# Shaping a minibinder against baseplate assembly protein W

A tyrosine stands out on one helix of baseplate assembly protein W, a protein from an unclassified Caudoviricetes phage. Beside it sits an arginine, followed by a proline-bearing loop and a strand.

Target sequence: MQYYVYSDINQSLKSNYVYDIDSIKQSIISILTTSKNTRLFLADFGSNLEDLLFEPMTEALAFQMYNEIVEAIYRWEPRVILDTSRSSVDPDYDNHIYRVYLVFEVVGLGDDRFEQVIGLSK

The starting 70-residue minibinder: SPPMTEEQRRLFERLLREAEELGPEDAYNRDAIMYILEKAEKSSSAKAQRYLEHAARILAVIEEERRRRQ

Predicted structure:
Amino acid sequence: MQYYVYSDINQSLKSNYVYDIDSIKQSIISILTTSKNTRLFLADFGSNLEDLLFEPMTEALAFQMYNEIVEAIYRWEPRVILDTSRSSVDPDYDNHIYRVYLVFEVVGLGDDRFEQVIGLSK
Amino acid sequence: SPPMTEEQRRLFERLLREAEELGPEDAYNRDAIMYILEKAEKSSSAKAQRYLEHAARILAVIEEERRRRQ
Repeated sequence: MQYYVYSDINQSLKSNYVYDIDSIKQSIISILTTSKNTRLFLADFGSNLEDLLFEPMTEALAFQMYNEIVEAIYRWEPRVILDTSRSSVDPDYDNHIYRVYLVFEVVGLGDDRFEQVIGLSK
Repeated sequence: SPPMTEEQRRLFERLLREAEELGPEDAYNRDAIMYILEKAEKSSSAKAQRYLEHAARILAVIEEERRRRQ
């Protein structure tokens, strides 16, 4: 699996706040890019996205990837509440990349919304 | 804004029992759910609803994963 993270958030505003969000974003990336059954001591960690990337790109597969991503995040990063109306997985047929748009709030960090954009490809 | 409704209180209590029944292999998620429930209790009814639904979703994912491992 190859992935690409799009930088779109100013992380310099507050040191404690920045560390918390950076840690959460790194956790999300780790969850999405680690295939289950590849770690010795935490075999269930991760997602089943890699197998999906080997199938032909379709809108139906993008929706299936979205559901896998949602479940994996709730399982392994419970601090994140996804905004499902603003989060999506969009296929880019020309570049053969699924663009993952995540909009979320973090439990305990008020009502602020955060964004992470990740490109996934085989 | 008003605190949790009676219906939300009943859901809170059910989710608390379910979280407490998680085994040691799910201690991270139990602790996270307990934290989420604490925040729900201290929130308005609207925010409490989002947190309660979130805790319920986490428990549902864990139960589904356990069922598939048999």

The binder's second and third helices face that tyrosine, Tyr74, along with the target's Arg75, Pro78, Ile81 and Val107. All structures and binding outcomes here are predicted by a model, not measured. Each design makes mutations in the baseline, the best binder so far, and is compared with it.

## 1. Position 65

With aspartate in place of Glu65 on the third helix, predicted affinity is about the same, so the baseline stays. The shorter acid keeps the salt bridge to target Arg75. It loses one to target Lys36 but also escapes the like charge of target Asp44, changes that may cancel out.

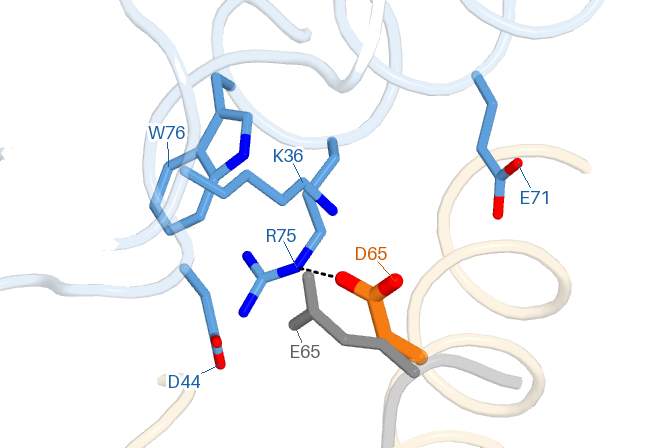
Aspartate (orange) in place of Glu65 (gray), with target Lys36, Asp44 and Arg75 in blue. Here and below, any dashes link polar atoms that lie close in one sampled model; the text goes by what most predictions agree on, which may be fewer bonds.

## 2. Positions 34 and 50

Arginine in place of Met34 and isoleucine in place of Arg50 send computed binding sharply down. No reliable complex emerges. Met34, on the second helix, had no steady target contact, while Arg50, on the third, paired with target Glu105. Losing that salt bridge may matter here, but neither mutation is isolated.

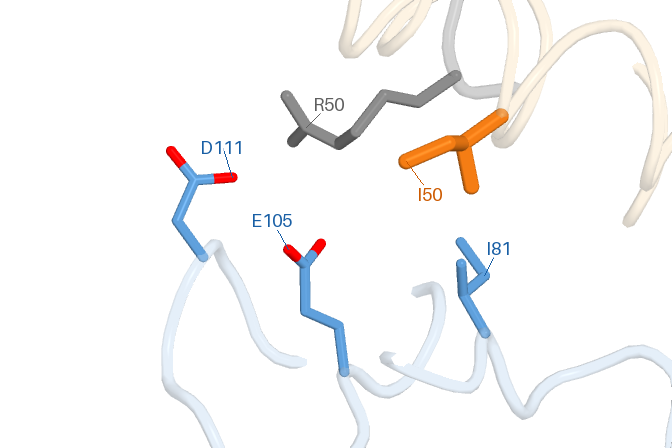
Isoleucine in place of Arg50, with target Ile81, Glu105 and Asp111.

## 3. Position 54

With asparagine in place of His54, midway along the third helix, predicted affinity is lower. Both side chains rest against target Tyr74 and Ile81. Histidine also hydrogen-bonds to the target backbone at Pro78 and Val80, whereas asparagine reaches only Pro78, a plausible cost in this pose.

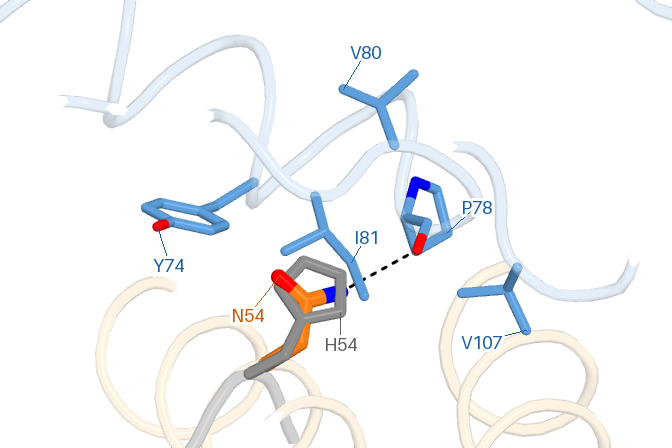
Asparagine in place of His54, with target Tyr74, Pro78, Val80 and Ile81.

## 4. Position 51

A design with serine in place of Tyr51 is predicted to bind far more weakly. The third-helix ring covered target Ile81 and Val107. Serine makes no lasting contact, and is probably too small and polar for this hydrophobic patch.

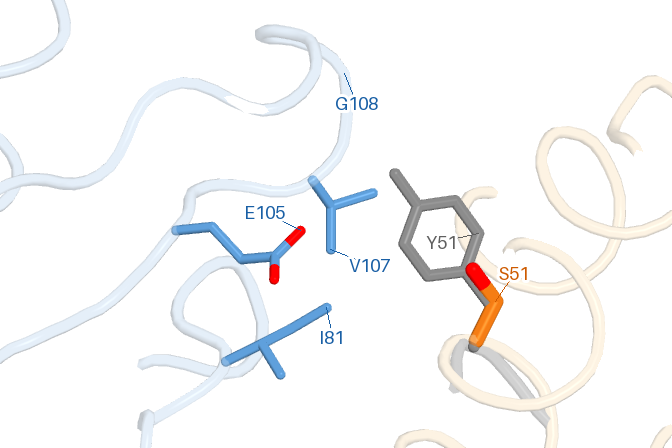
Serine in place of Tyr51, with target Ile81 and Val107.

## 5. Position 58

Proline in place of Ile58 decreases predicted affinity. Isoleucine sat against target Pro78, while proline only grazes it and may distort the third helix. Binder Tyr28 also loses its contact with Pro78, although binder Ile36 gains one.

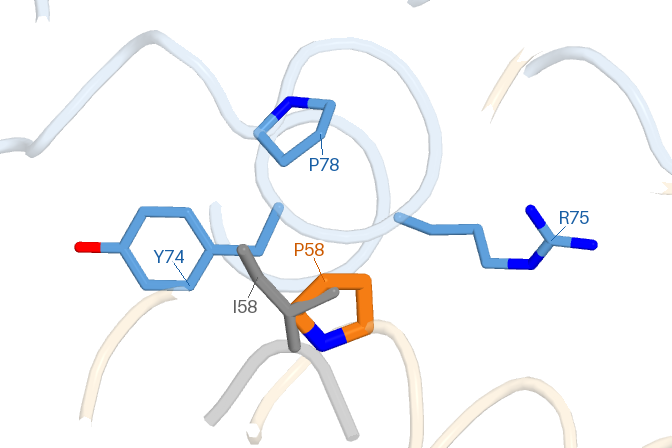
Proline in place of Ile58, with target Tyr74, Arg75 and Pro78.

## 6. Positions 32 and 54

With isoleucine in place of Ala32 and asparagine in place of His54, computed binding goes down. Position 32, on the second helix, still touches target Pro78, but the binder shifts. Asn54 now hydrogen-bonds to the target's Tyr74 and Leu82 backbone. Binder Asp26 and Asn29 lose links to target Arg75, perhaps outweighing the gains.

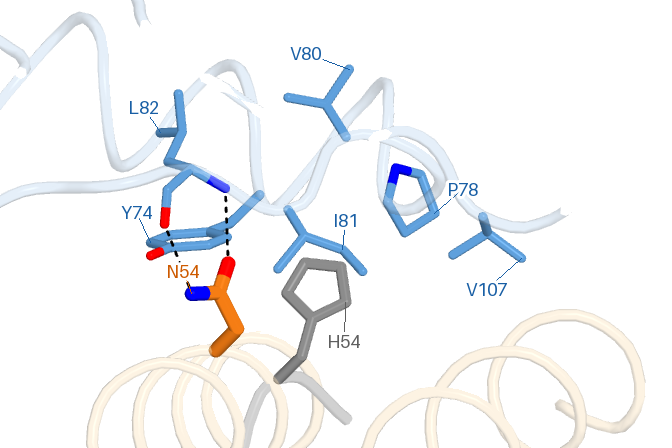
Asparagine in place of His54, with target Tyr74, Ile81 and Leu82.

## 7. Positions 29 and 32

Aspartate in place of Asn29 and valine in place of Ala32 leave predicted affinity much lower. The original second-helix residues hydrogen-bonded to target Arg75 and touched target Pro78, respectively. An acid near arginine looks attractive, but the model cannot place this binder with confidence, leaving the cause unclear.

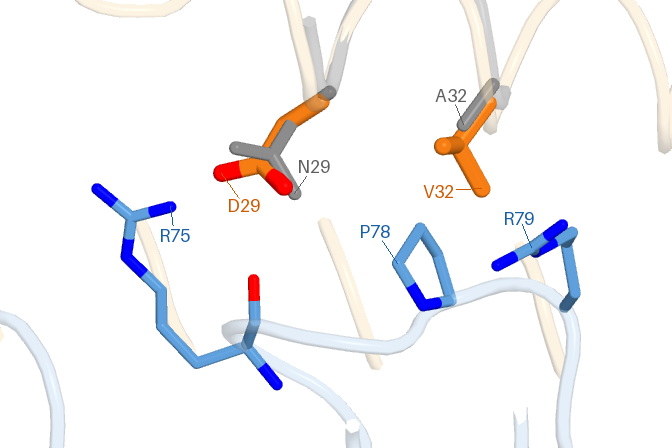
Aspartate in place of Asn29 and valine in place of Ala32, overlaid on the earlier pose with target Arg75, Pro78 and Arg79.

## 8. Positions 50 and 54

Combine isoleucine in place of Arg50 with asparagine in place of His54, and predicted affinity decreases steeply. No convincing arrangement appears. The drop exceeds that for asparagine alone, suggesting that Arg50's salt bridge to target Glu105 helps hold this baseline in place.

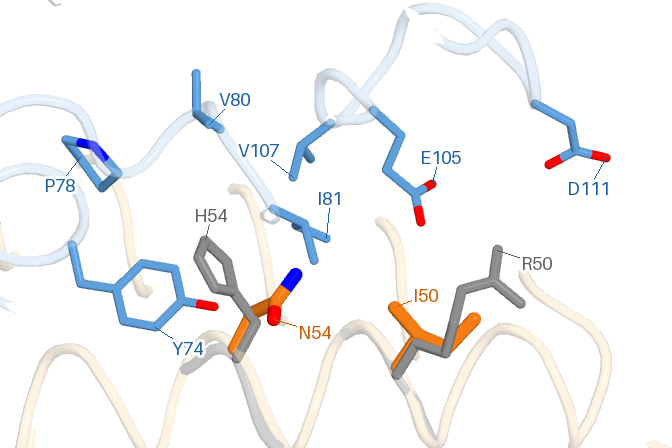
Isoleucine in place of Arg50 and asparagine in place of His54, overlaid on the earlier pose with target Tyr74, Ile81 and Glu105.

## 9. Position 51

Phenylalanine in place of Tyr51 leaves computed binding essentially unchanged, and tyrosine stays. Either ring covers target Ile81 and Val107. Set beside the serine result, this suggests that the ring matters more than its hydroxyl.

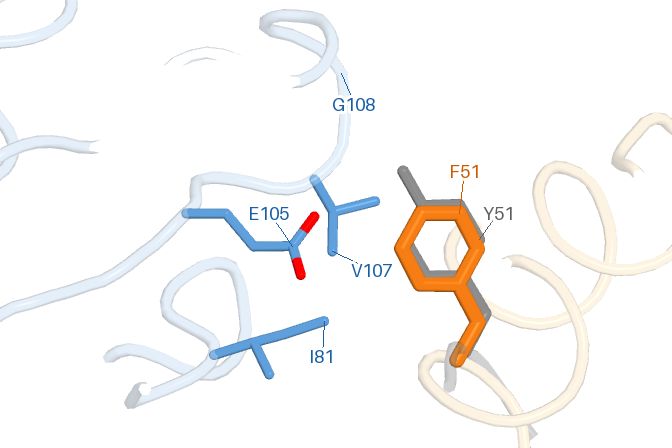
Phenylalanine in place of Tyr51, with target Ile81 and Val107.

## 10. Positions 54 and 57

With asparagine in place of His54 and glycine in place of Arg57, the design is predicted to bind more tightly and becomes the baseline. Arg57 leaned on target Tyr74 from the third helix, while glycine hardly reaches it. The binder shifts, and Asn54 hydrogen-bonds to the backbone of target Leu82. Binder Tyr28 gains hydrogen bonds to target Glu77 and Arg79, as binder Asp26 and Asn29 release target Arg75.

Asparagine alone lowered predicted affinity, so glycine makes the difference in this pairing, possibly by leaving room for the helix to settle against Tyr74.

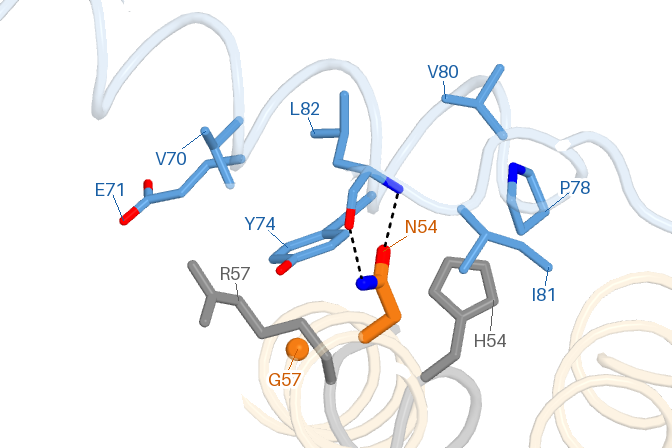
Asparagine in place of His54 and glycine in place of Arg57, with target Tyr74, Ile81 and Leu82.

## 11. Position 65

Aspartate in place of Glu65 now increases predicted affinity and joins the baseline. It keeps the salt bridge to target Arg75, adds packing against it and avoids target Asp44. Binder Glu64 also pairs with Arg75, and binder Glu53 hydrogen-bonds to target Thr84. This mutation was neutral earlier, so the shifted pose seems to suit a shorter acid.

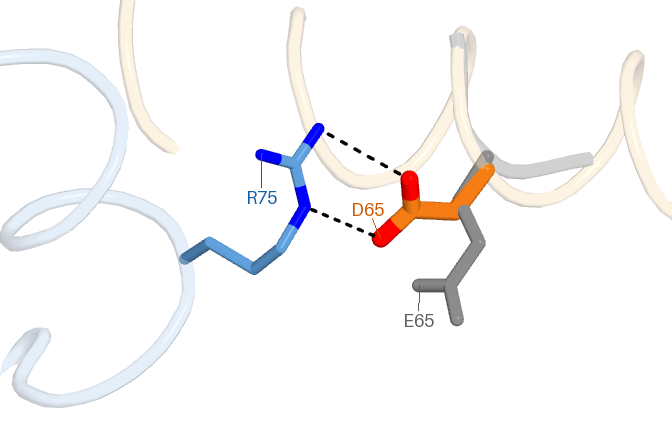
Aspartate in place of Glu65, with target Arg75.

## 12. Positions 54 and 61

With phenylalanine in place of Asn54 and isoleucine in place of Val61, computed binding goes far down. The model finds no dependable fit. Phenylalanine cannot make asparagine's hydrogen bond to target Leu82, and isoleucine adds bulk where valine met target Tyr74 and Arg75. Either could be responsible.

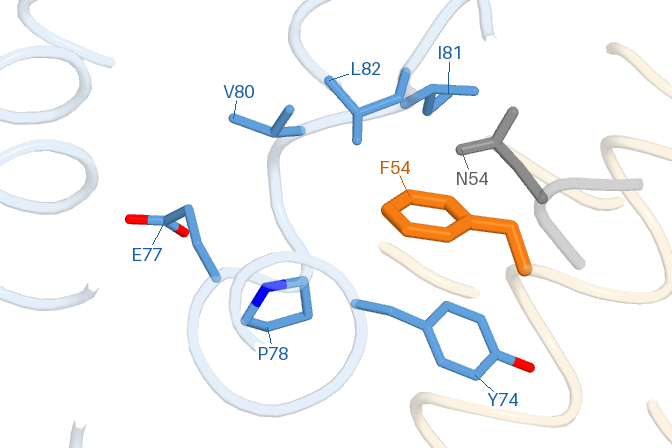
Phenylalanine in place of Asn54, with target Tyr74, Ile81 and Leu82.

## 13. Positions 53 and 54

Aspartate in place of Glu53 and lysine in place of Asn54 make predicted affinity much lower. Hydrogen bonds to target Thr84 and Leu82 disappear as the binder moves. Asp53's backbone bonds to target Tyr74, and lysine reaches the target backbone at Glu77 and Val80. These links apparently fail to compensate, and binder Tyr28 also loses target Arg79.

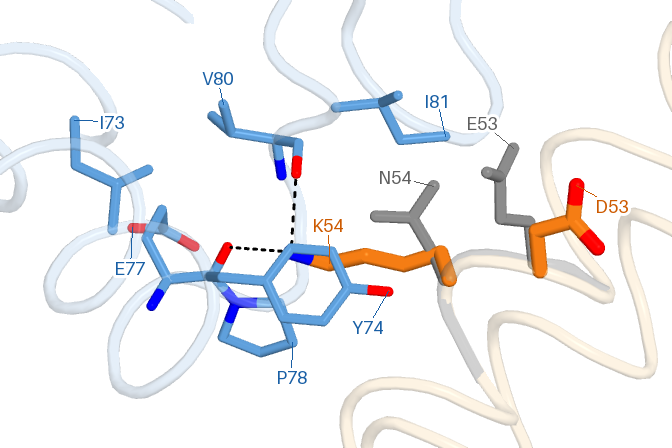
Aspartate in place of Glu53 and lysine in place of Asn54, with the old binder overlaid on the new pose beside target Tyr74, Glu77 and Val80.

## 14. Positions 35 and 54

Given leucine in place of Tyr35 and valine in place of Asn54, the binder is predicted to bind far more weakly. Its placement becomes uncertain. Tyr35, on the second helix, lay across target Ile81, Val107 and Gly108. Neither new side chain can reproduce the old hydrogen bonds to the target backbone at Gly108 and Leu82, which may explain the loss.

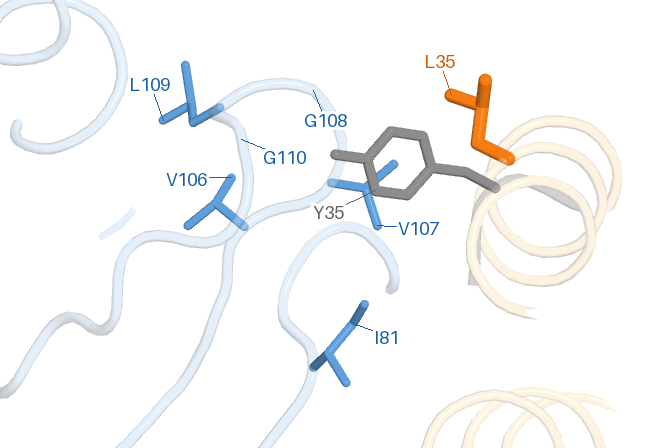
Leucine in place of Tyr35, with target Ile81, Val107 and Gly108.

## 15. Position 57

Isoleucine in place of Gly57 greatly decreases predicted affinity. Glycine just brushed target Tyr74, and a branched side chain may crowd that ring in the shifted pose, though there is no trustworthy complex to confirm it.

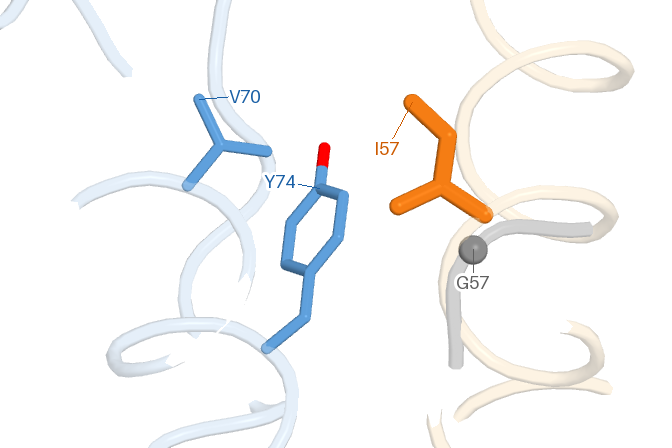
Isoleucine in place of Gly57, with target Val70 and Tyr74.

## 16. Positions 18 and 65

With methionine in place of Glu18 and glutamate in place of Asp65, computed binding goes down. Position 18, on the first helix, has no steady target contact either way. Glu65 again approaches target Asp44, and binder Glu53 and Glu64 lose their bonds to target Thr84 and Arg75. This reverses design 11, making position 65 the likelier cause.

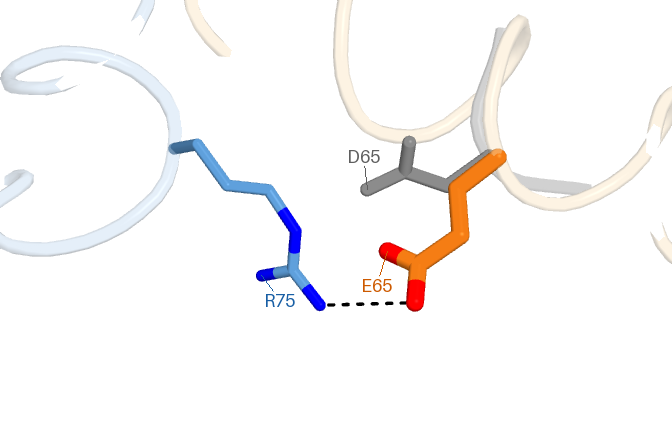
Glutamate in place of Asp65, with target Arg75.

## 17. Positions 50 and 68

With isoleucine in place of Arg50 and alanine in place of Arg68, predicted affinity is higher, and both are kept. Arg50 was by now paired with target Asp83, and isoleucine retains the packing there without the salt bridge. Alanine, near the third helix's end, removes a positive charge close to target Arg75, while binder Lys47 gains a salt bridge to target Glu105. Reduced repulsion may help, but the two mutations' effects cannot be separated.

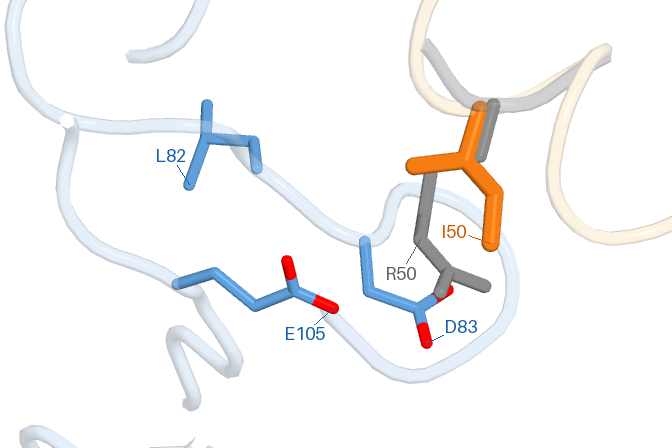
Isoleucine in place of Arg50, with target Leu82, Asp83 and Glu105.

## What this target wants

Design 17 is the best overall. Carrying Ile50, Asn54, Gly57, Asp65 and Ala68, it has a confidently modelled interface and is predicted to bind far more tightly than the start.

Its sequence: SPPMTEEQRRLFERLLREAEELGPEDAYNRDAIMYILEKAEKSSSAKAQIYLENAAGILAVIEEDRRARQ

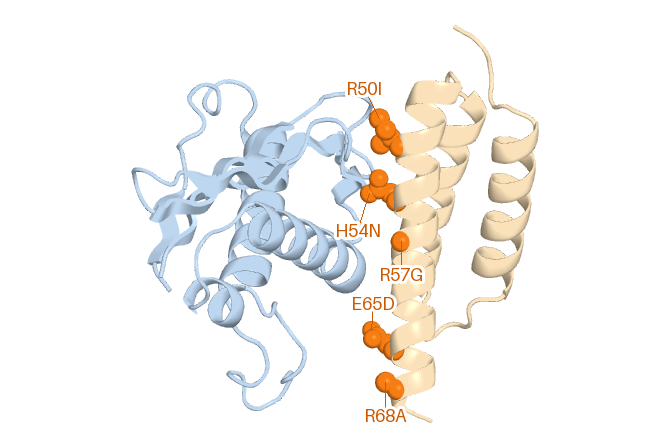
The final complex, with the target pale blue, the binder pale orange and the mutated side chains as orange spheres.

The predictions favor hydrophobic cover for target Tyr74, Pro78, Ile81 and Val107, supplied by an aromatic ring at binder position 51 and by binder Ala32, Ile36, Ile58 and Val61. Binder Tyr28 and Tyr35 add packing and hydrogen bonds on the target's loops. At the center, the preferred binder pair is Asn54, which bonds to the target backbone, with a space-saving Gly57. Near target Arg75, the predictions favor acids at binder positions 64 and 65, the latter short, and perhaps no positive charge at 68.

They argue against serine at binder position 51, proline at 58, isoleucine at 57, and asparagine at 54 without its glycine partner. Hydrophobic residues and lysine at 54 also fare poorly, though each was tried only alongside another mutation.